Sequence edits to a minibinder against an Ignavibacteria acid phosphatase

The target is an acid phosphatase from Ignavibacteria.

Target sequence: MNKSISLIPYLILFTLLGCTSEIINMDTAREQVGNYYESGTYTKEVEQIINETLNELSNKILSENSTVVFDVDDTALSSYEYTSSIGFGFNNQTWKQWMLDEKLTAILQVKKLYDWLIAKNVHVIFLTGRRSDECDATYNNLIKEGYTTFDTLICRPNLQSKTDAADYKPTQRKALTEKGFDIIACIGDQWSDMEGEYTGMKVKLPNYLYLID

Starting binder sequence: MEEFIEAFLDEHDGEPNIFQMLAAFQQYRALEGLDGDDDDDEDLAEQFMEFLRAMERVQERRYERRNR

Modelled complex:
Amino acid sequence: MNKSISLIPYLILFTLLGCTSEIINMDTAREQVGNYYESGTYTKEVEQIINETLNELSNKILSENSTVVFDVDDTALSSYEYTSSIGFGFNNQTWKQWMLDEKLTAILQVKKLYDWLIAKNVHVIFLTGRRSDECDATYNNLIKEGYTTFDTLICRPNLQSKTDAADYKPTQRKALTEKGFDIIACIGDQWSDMEGEYTGMKVKLPNYLYLID
Amino acid sequence: MEEFIEAFLDEHDGEPNIFQMLAAFQQYRALEGLDGDDDDDEDLAEQFMEFLRAMERVQERRYERRNR
Repeated sequence: MNKSISLIPYLILFTLLGCTSEIINMDTAREQVGNYYESGTYTKEVEQIINETLNELSNKILSENSTVVFDVDDTALSSYEYTSSIGFGFNNQTWKQWMLDEKLTAILQVKKLYDWLIAKNVHVIFLTGRRSDECDATYNNLIKEGYTTFDTLICRPNLQSKTDAADYKPTQRKALTEKGFDIIACIGDQWSDMEGEYTGMKVKLPNYLYLID
Repeated sequence: MEEFIEAFLDEHDGEPNIFQMLAAFQQYRALEGLDGDDDDDEDLAEQFMEFLRAMERVQERRYERRNR
């Protein structure tokens, strides 16, 4: 007898979870995610990815136009302290205030890559999904955390629709390429950071706090 | 496991937070008949992390399909 696992049972069960949800052990979830981030496992995984990236870039012939594009959140700057401070939930108002208070800290392994790029005179560009009204605070937070030299910080327009989200980063990278930037790598924590063309080498960092699919 | 995760991501707009991912893990365990096990907290924690890593693999596969 075939045990058919169809989408319909999964769809029905997802709908019913909100009504029949059993015990969600939030302490277990917080402890496991906390251990991943605080035990050294996250740091080791990011370090391994960054070291591989440095090795690949060391083998490239760099030009005066060579450019690396970084995402900001959970790439250059960590949201972990915010997320842990509110028990691994999320609240739009407190998150926005955390950003405006410039409280994110550098992800040190990513900062190591940034420092190497600056020492090699590679252009650095930050391309973030953060909105225009958060851009000044984002700039200040990057500076505070030692990202003191870069060509530009590109923030998402406040009035951009959700439908335009998938096109936002590819459109910006195309525009940079047309201006003469040679994008040799794109660093991000979500696959959407590398959607489309003009990425160079795609460097995906882990993120277990949230997903953007 | 990964078939379940595909269905989960299809039902969400692709932006689940950690609470929604934990709920999915518990639903997966129930569907597989694992929710009655005598697993201790450490075993459950390891299983949840494995589920999150599988979710990341499924995300990569979905990304590759979109960018072929």

All structures and effects on binding described here are computed, not measured.

Step 1. With phenylalanine in place of the binder's Ile18, predicted target engagement is comparable to that of the starting design, which remains the current lead. Isoleucine, in helix 2, packs against target Val33 and Phe88. The ring also reaches target Ala29 and Arg30, so this patch appears to accept extra bulk without rewarding it.

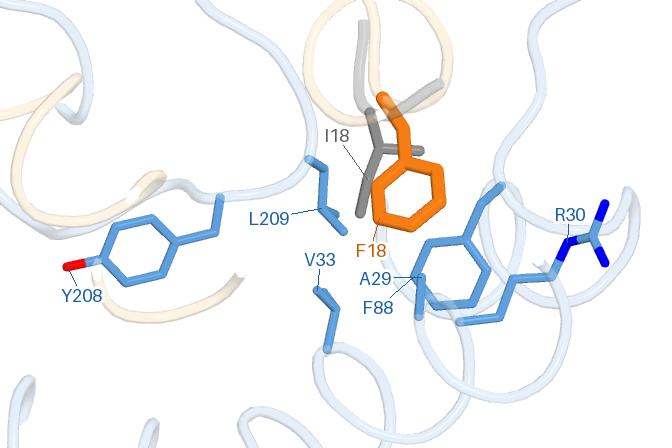
Phenylalanine in place of Ile18 near target Ala29, Arg30, Val33 and Phe88, with the old side chain gray, the new one orange and target residues blue. These views use one predicted model apiece and draw its polar contacts as dashes; the text follows the consensus of the predictions, so the two can differ.

Step 2. The binder carrying tryptophan in place of Arg53 and phenylalanine in place of Tyr63 shows a predicted loss of affinity relative to the current lead. In helix 3, Arg53 ordinarily forms a salt bridge with target Glu45, while Tyr63 hydrogen-bonds to target Lys202 and the Met194 backbone. Losing the charge or the hydroxyl could be responsible, but the variant cannot be placed reliably.

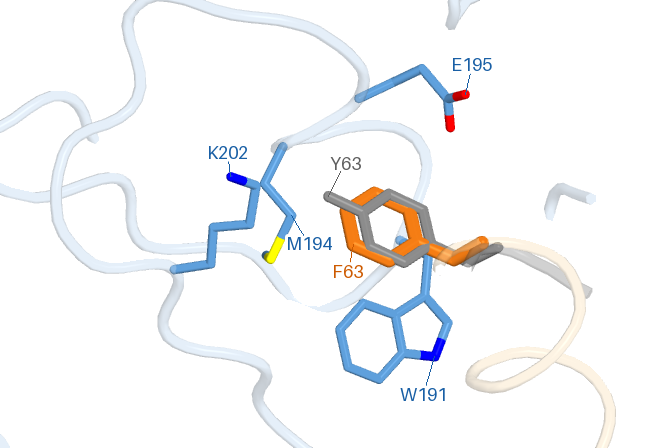
Phenylalanine in place of Tyr63, near target Trp191, Met194, Glu195 and Lys202.

Step 3. Serine in place of Asp40 is predicted to be neutral for binding and is not retained. Neither residue at this loop position makes lasting contact with the target.

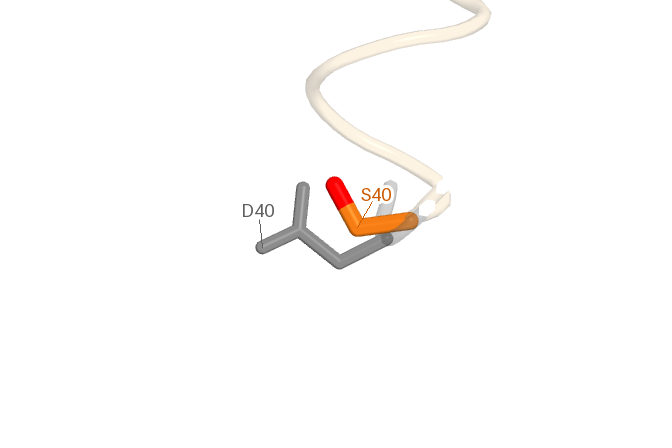
Serine in place of Asp40, with no target residue near enough to draw.

Step 4. Methionine in place of Phe19, with glycine in place of Ala45, strengthens predicted binding, and this design becomes the current lead. Phe19, in helix 2, rests on target Met26, Phe88 and Gly89, whereas methionine only grazes that region. In helix 3, glycine gives up firm contact with target Gln32, but binder Met49 gains packing against target Val33. Smaller residues may let the helices settle closer, although neither edit can be credited alone.

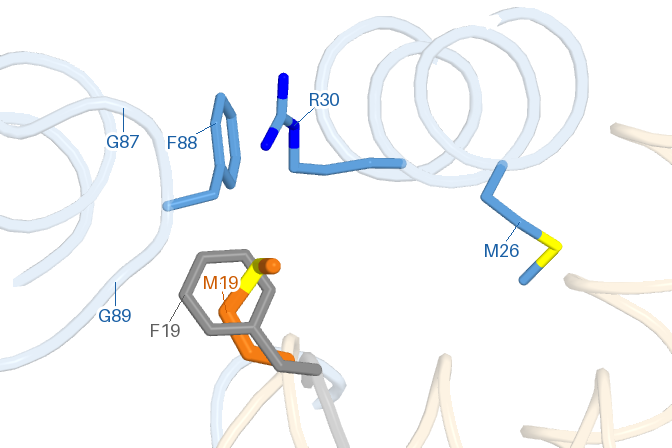
Methionine in place of Phe19, near target Met26, Arg30, Phe88 and Gly89.

Step 5. Carrying arginine in place of Met19 and alanine in place of Phe25, the binder is expected to attach far less firmly. Both original helix 2 residues touch the target only lightly, and the variant has no dependable pose. Arginine may be repelled by target Arg30, or the lost ring may have supported the binder's fold.

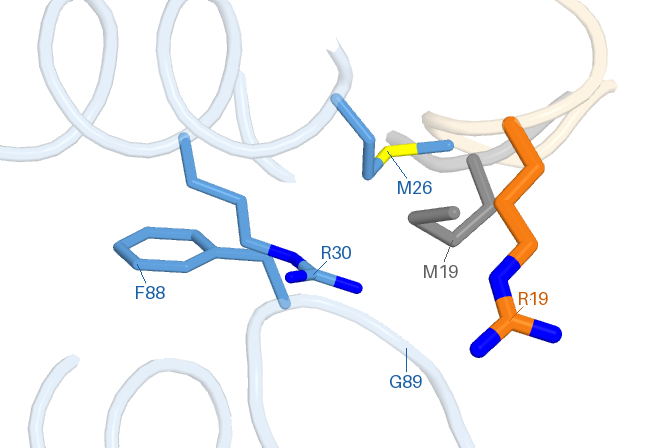
Arginine in place of Met19, near target Met26, Arg30, Phe88 and Gly89.

Step 6. With aspartate in place of both Glu60 and Asn67, in helix 3, predicted engagement is reduced. Asp60 adds a hydrogen bond to target Trp191, and Asp67 pairs with target Lys202. However, Asn67's hydrogen bonds to target Glu195 and the Gly196 backbone disappear, and binder Tyr63 loses its hold on target Met194. The new polar contacts seem not to repay these losses.

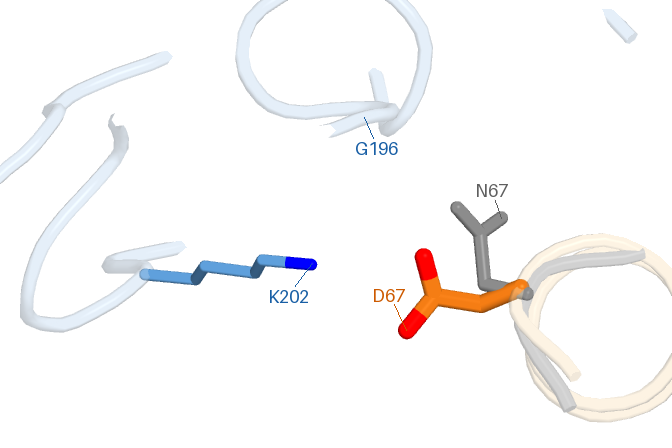
Aspartate in place of Asn67, near target Gly196 and Lys202, with the old binder superposed on the new pose.

Step 7. Compared with the current lead, the binder with lysine in place of Leu9 and aspartate in place of Glu56 loses predicted affinity. Lys9, in helix 1, turns a glancing contact into a salt bridge with target Asp213. Asp56, in helix 3, still pairs with target Lys204 but loses both packing and a hydrogen bond with target Tyr208, probably because it is shorter.

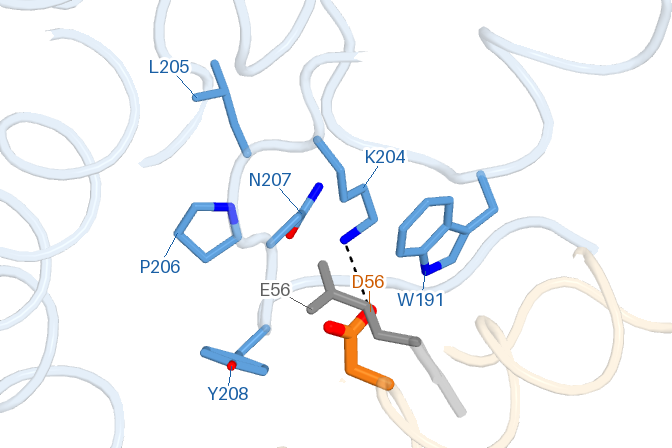
Aspartate in place of Glu56, near target Lys204, Asn207 and Tyr208.

Step 8. Leucine in place of Met49, with aspartate in place of Glu60, is predicted to be strongly destabilizing for binding. From helix 3, methionine spans target Gln32, Val33, Tyr36 and Tyr208, while the shorter, branched leucine reaches only Tyr208. That is a plausible cause, but Asp60 may contribute: it again bonds to target Trp191, and binder Tyr63 again loses packing with target Met194.

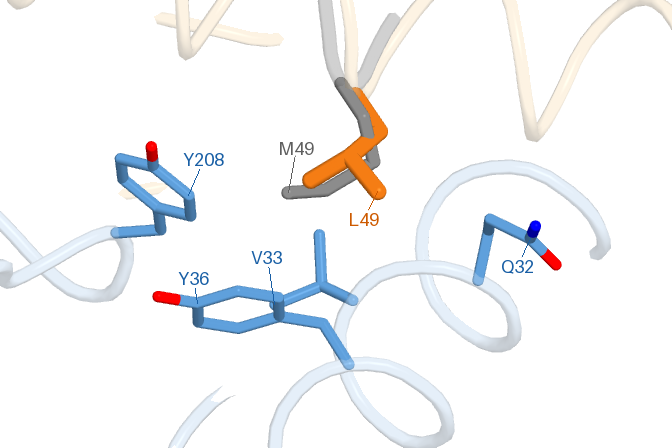
Leucine in place of Met49, near target Gln32, Val33, Tyr36 and Tyr208.

Step 9. Leucine in place of Pro16 yields stronger predicted binding and gives the new current lead. This loop position keeps its backbone hydrogen bond to target Leu211 but no longer packs against it, while binder Glu15 gains contact with target Tyr210. Other contacts are lost, so the interface changes do not clearly explain the gain; removing proline's constraint may relax the loop.

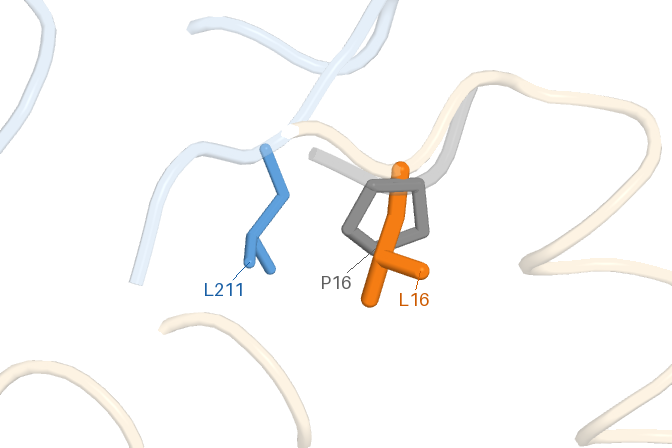
Leucine in place of Pro16, beside target Leu211.

Step 10. Carrying lysine in place of Arg62, the binder is expected to attach about as firmly, and the current lead stands. Both side chains reach from helix 3 to form a salt bridge with target Asp213, suggesting that either positive group serves.

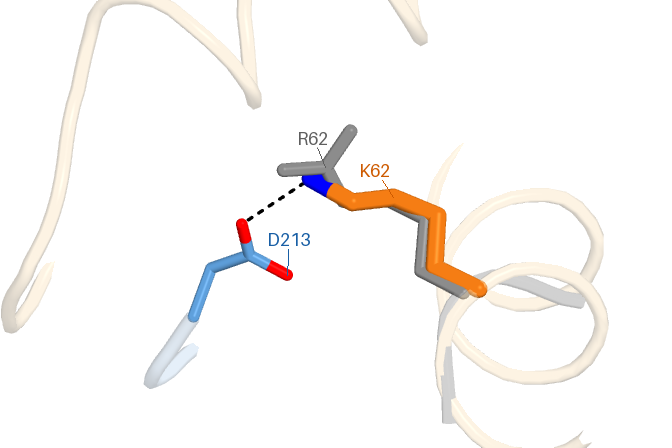
Lysine in place of Arg62, beside target Asp213.

Step 11. Phenylalanine in place of Leu22, with glycine in place of Asp38, leaves predicted engagement comparable, and neither is kept. In helix 2, the ring meets the same target residues as leucine: Ile24, Met26 and Ala29. Loop position 38 has no consistent target contact either way.

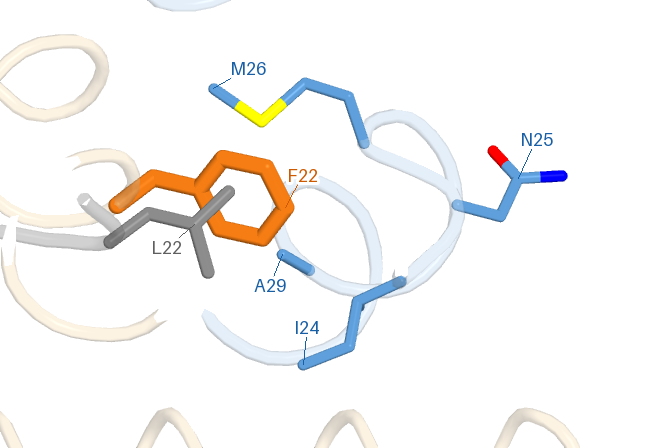
Phenylalanine in place of Leu22, near target Ile24, Asn25, Met26 and Ala29.

Step 12. The binder with tryptophan in place of Leu44 and lysine in place of Asn67, both in helix 3, shows lower predicted affinity than the current lead. Tryptophan trades target Ile24 for Asn25, Thr28 and Ala29. Lysine forfeits the hydrogen bonds to target Glu195 and Gly196 and brings a positive charge near target Lys202. Since either charge at position 67 accompanies a loss, asparagine's bonds may matter, though neither edit is tested alone.

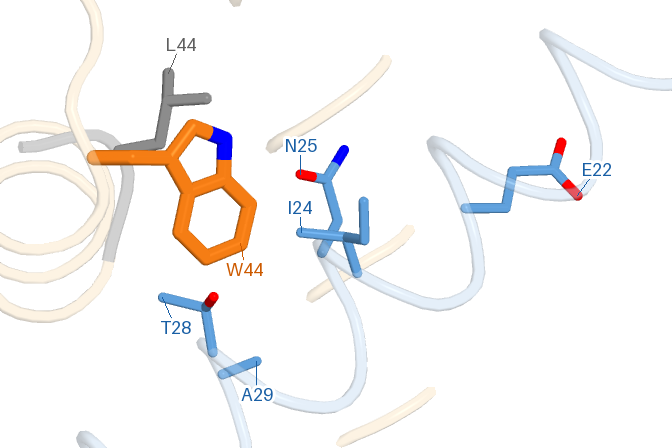
Tryptophan in place of Leu44, near target Ile24, Asn25, Thr28 and Ala29.

Step 13. Tyrosine in place of Arg62 is predicted to destabilize binding. The salt bridge to target Asp213 vanishes, and the ring finds no stable partner. Binder Tyr63 also shifts off target Met194, and binder Glu56 loses its hydrogen bond to target Tyr208. Together with step 10, this suggests that position 62 needs a positive charge.

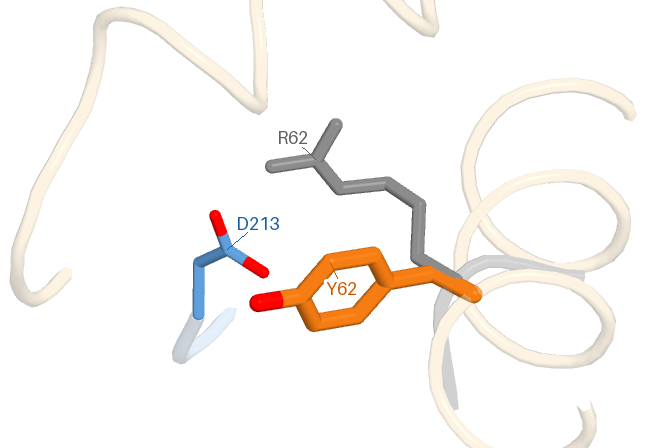
Tyrosine in place of Arg62, near target Asp213.

Step 14. Lysine in place of both Leu9 and Glu42 preserves predicted binding, leaving the current lead unchanged. Lys9 forms a salt bridge with target Asp213 while binder Arg62 loses its own, apparently an even exchange. Position 42, in helix 3, merely brushes the target with either residue. This tolerance of Lys9 points tentatively to Asp56 as the liability in step 7.

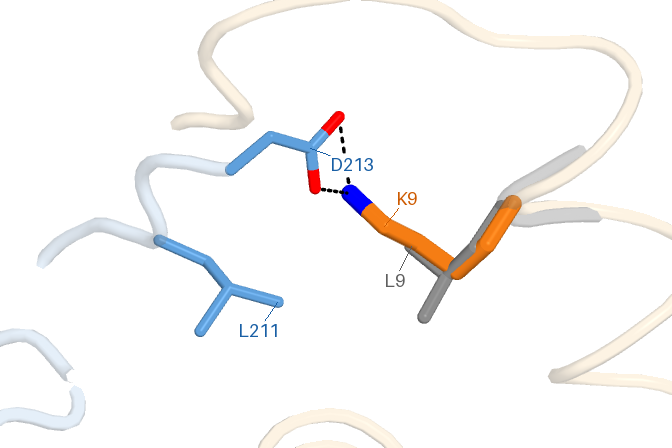
Lysine in place of Leu9, near target Leu211 and Asp213, with the old binder superposed on the new pose.

Step 15. Carrying glutamate in place of Asp35 and glutamine in place of Glu56, the binder is expected to attach with similar firmness, and neither edit is adopted. Loop position 35 stays acidic beside target Glu22. Gln56 replaces the salt bridge to target Lys204 with a hydrogen bond, bonds to the target's Asn207 backbone and, unlike aspartate, still packs against target Tyr208. Reach thus seems more important here than charge.

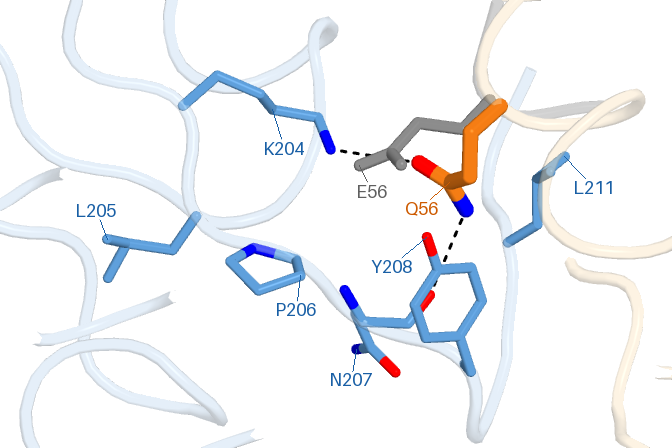
Glutamine in place of Glu56, near target Lys204, Asn207 and Tyr208.

Step 16. With arginine in place of Glu15 and valine in place of Gln59, predicted engagement improves, making this the current lead. From the loop, Arg15 adds target Phe90 to existing contacts with Tyr210 and Ile212. In helix 3, Val59 gives up target Trp191 and a hydrogen bond to the Ile212 backbone, but keeps Leu211 and gains Asp213. Binder Arg66 also forms a salt bridge with target Asp213. Broader packing and better charge pairing may both help, but the edits' shares cannot be separated.

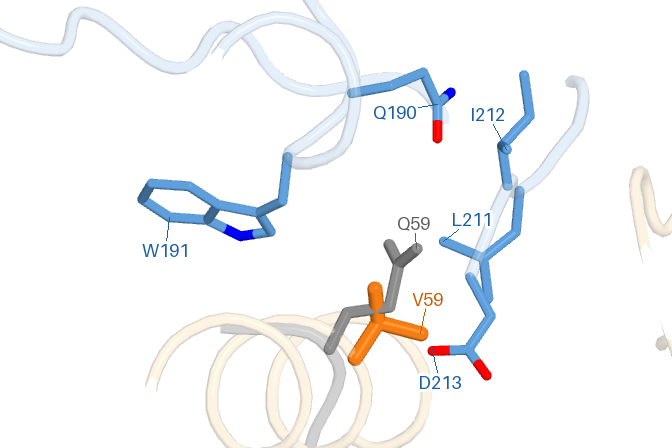
Valine in place of Gln59, near target Trp191, Leu211, Ile212 and Asp213.

The best design overall is that of step 16, which carries Arg15, Leu16, Met19, Gly45 and Val59. It is predicted to bind far better than the starting design, through a confidently modelled interface.

Final binder sequence: MEEFIEAFLDEHDGRLNIMQMLAAFQQYRALEGLDGDDDDDEDLGEQFMEFLRAMERVVERRYERRNR

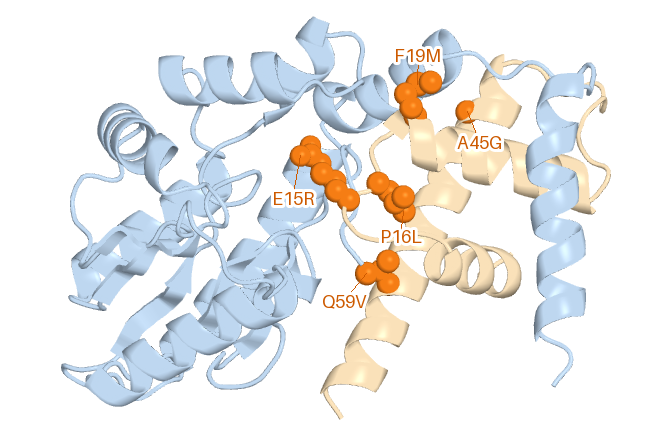
The final complex, with the target pale blue, the binder pale orange and side chains that differ from the start as orange spheres.

For this target, the predictions favor a nonpolar center flanked by specific polar contacts. Binder positions 18 and 22 take aliphatic or aromatic side chains against target Val33, Phe88, Ile24 and Ala29. Position 49 appears to need methionine's length, and Leu52, Met55 and Val59 cover target Tyr208 and Leu211. In the loop, leucine is favored over proline at 16, where the backbone bonds to target Leu211. Arg15 with Val59, and Met19 with Gly45, are supported only as pairs.

Along helix 3, the predictions favor arginine or lysine at 62 facing target Asp213, and glutamate or glutamine at 56 reaching target Lys204 and Tyr208. They also support keeping Arg53, Glu60, Tyr63 and Asn67, with Arg66 bridging target Glu195 and Asp213. Tyrosine at 62 is disfavored on its own. On the weaker evidence of paired edits, it also seems best to avoid shortening positions 49, 56 or 60, placing a charge at 67, or combining Arg19 with Ala25. A new salt bridge offers little predicted benefit when it displaces existing contacts.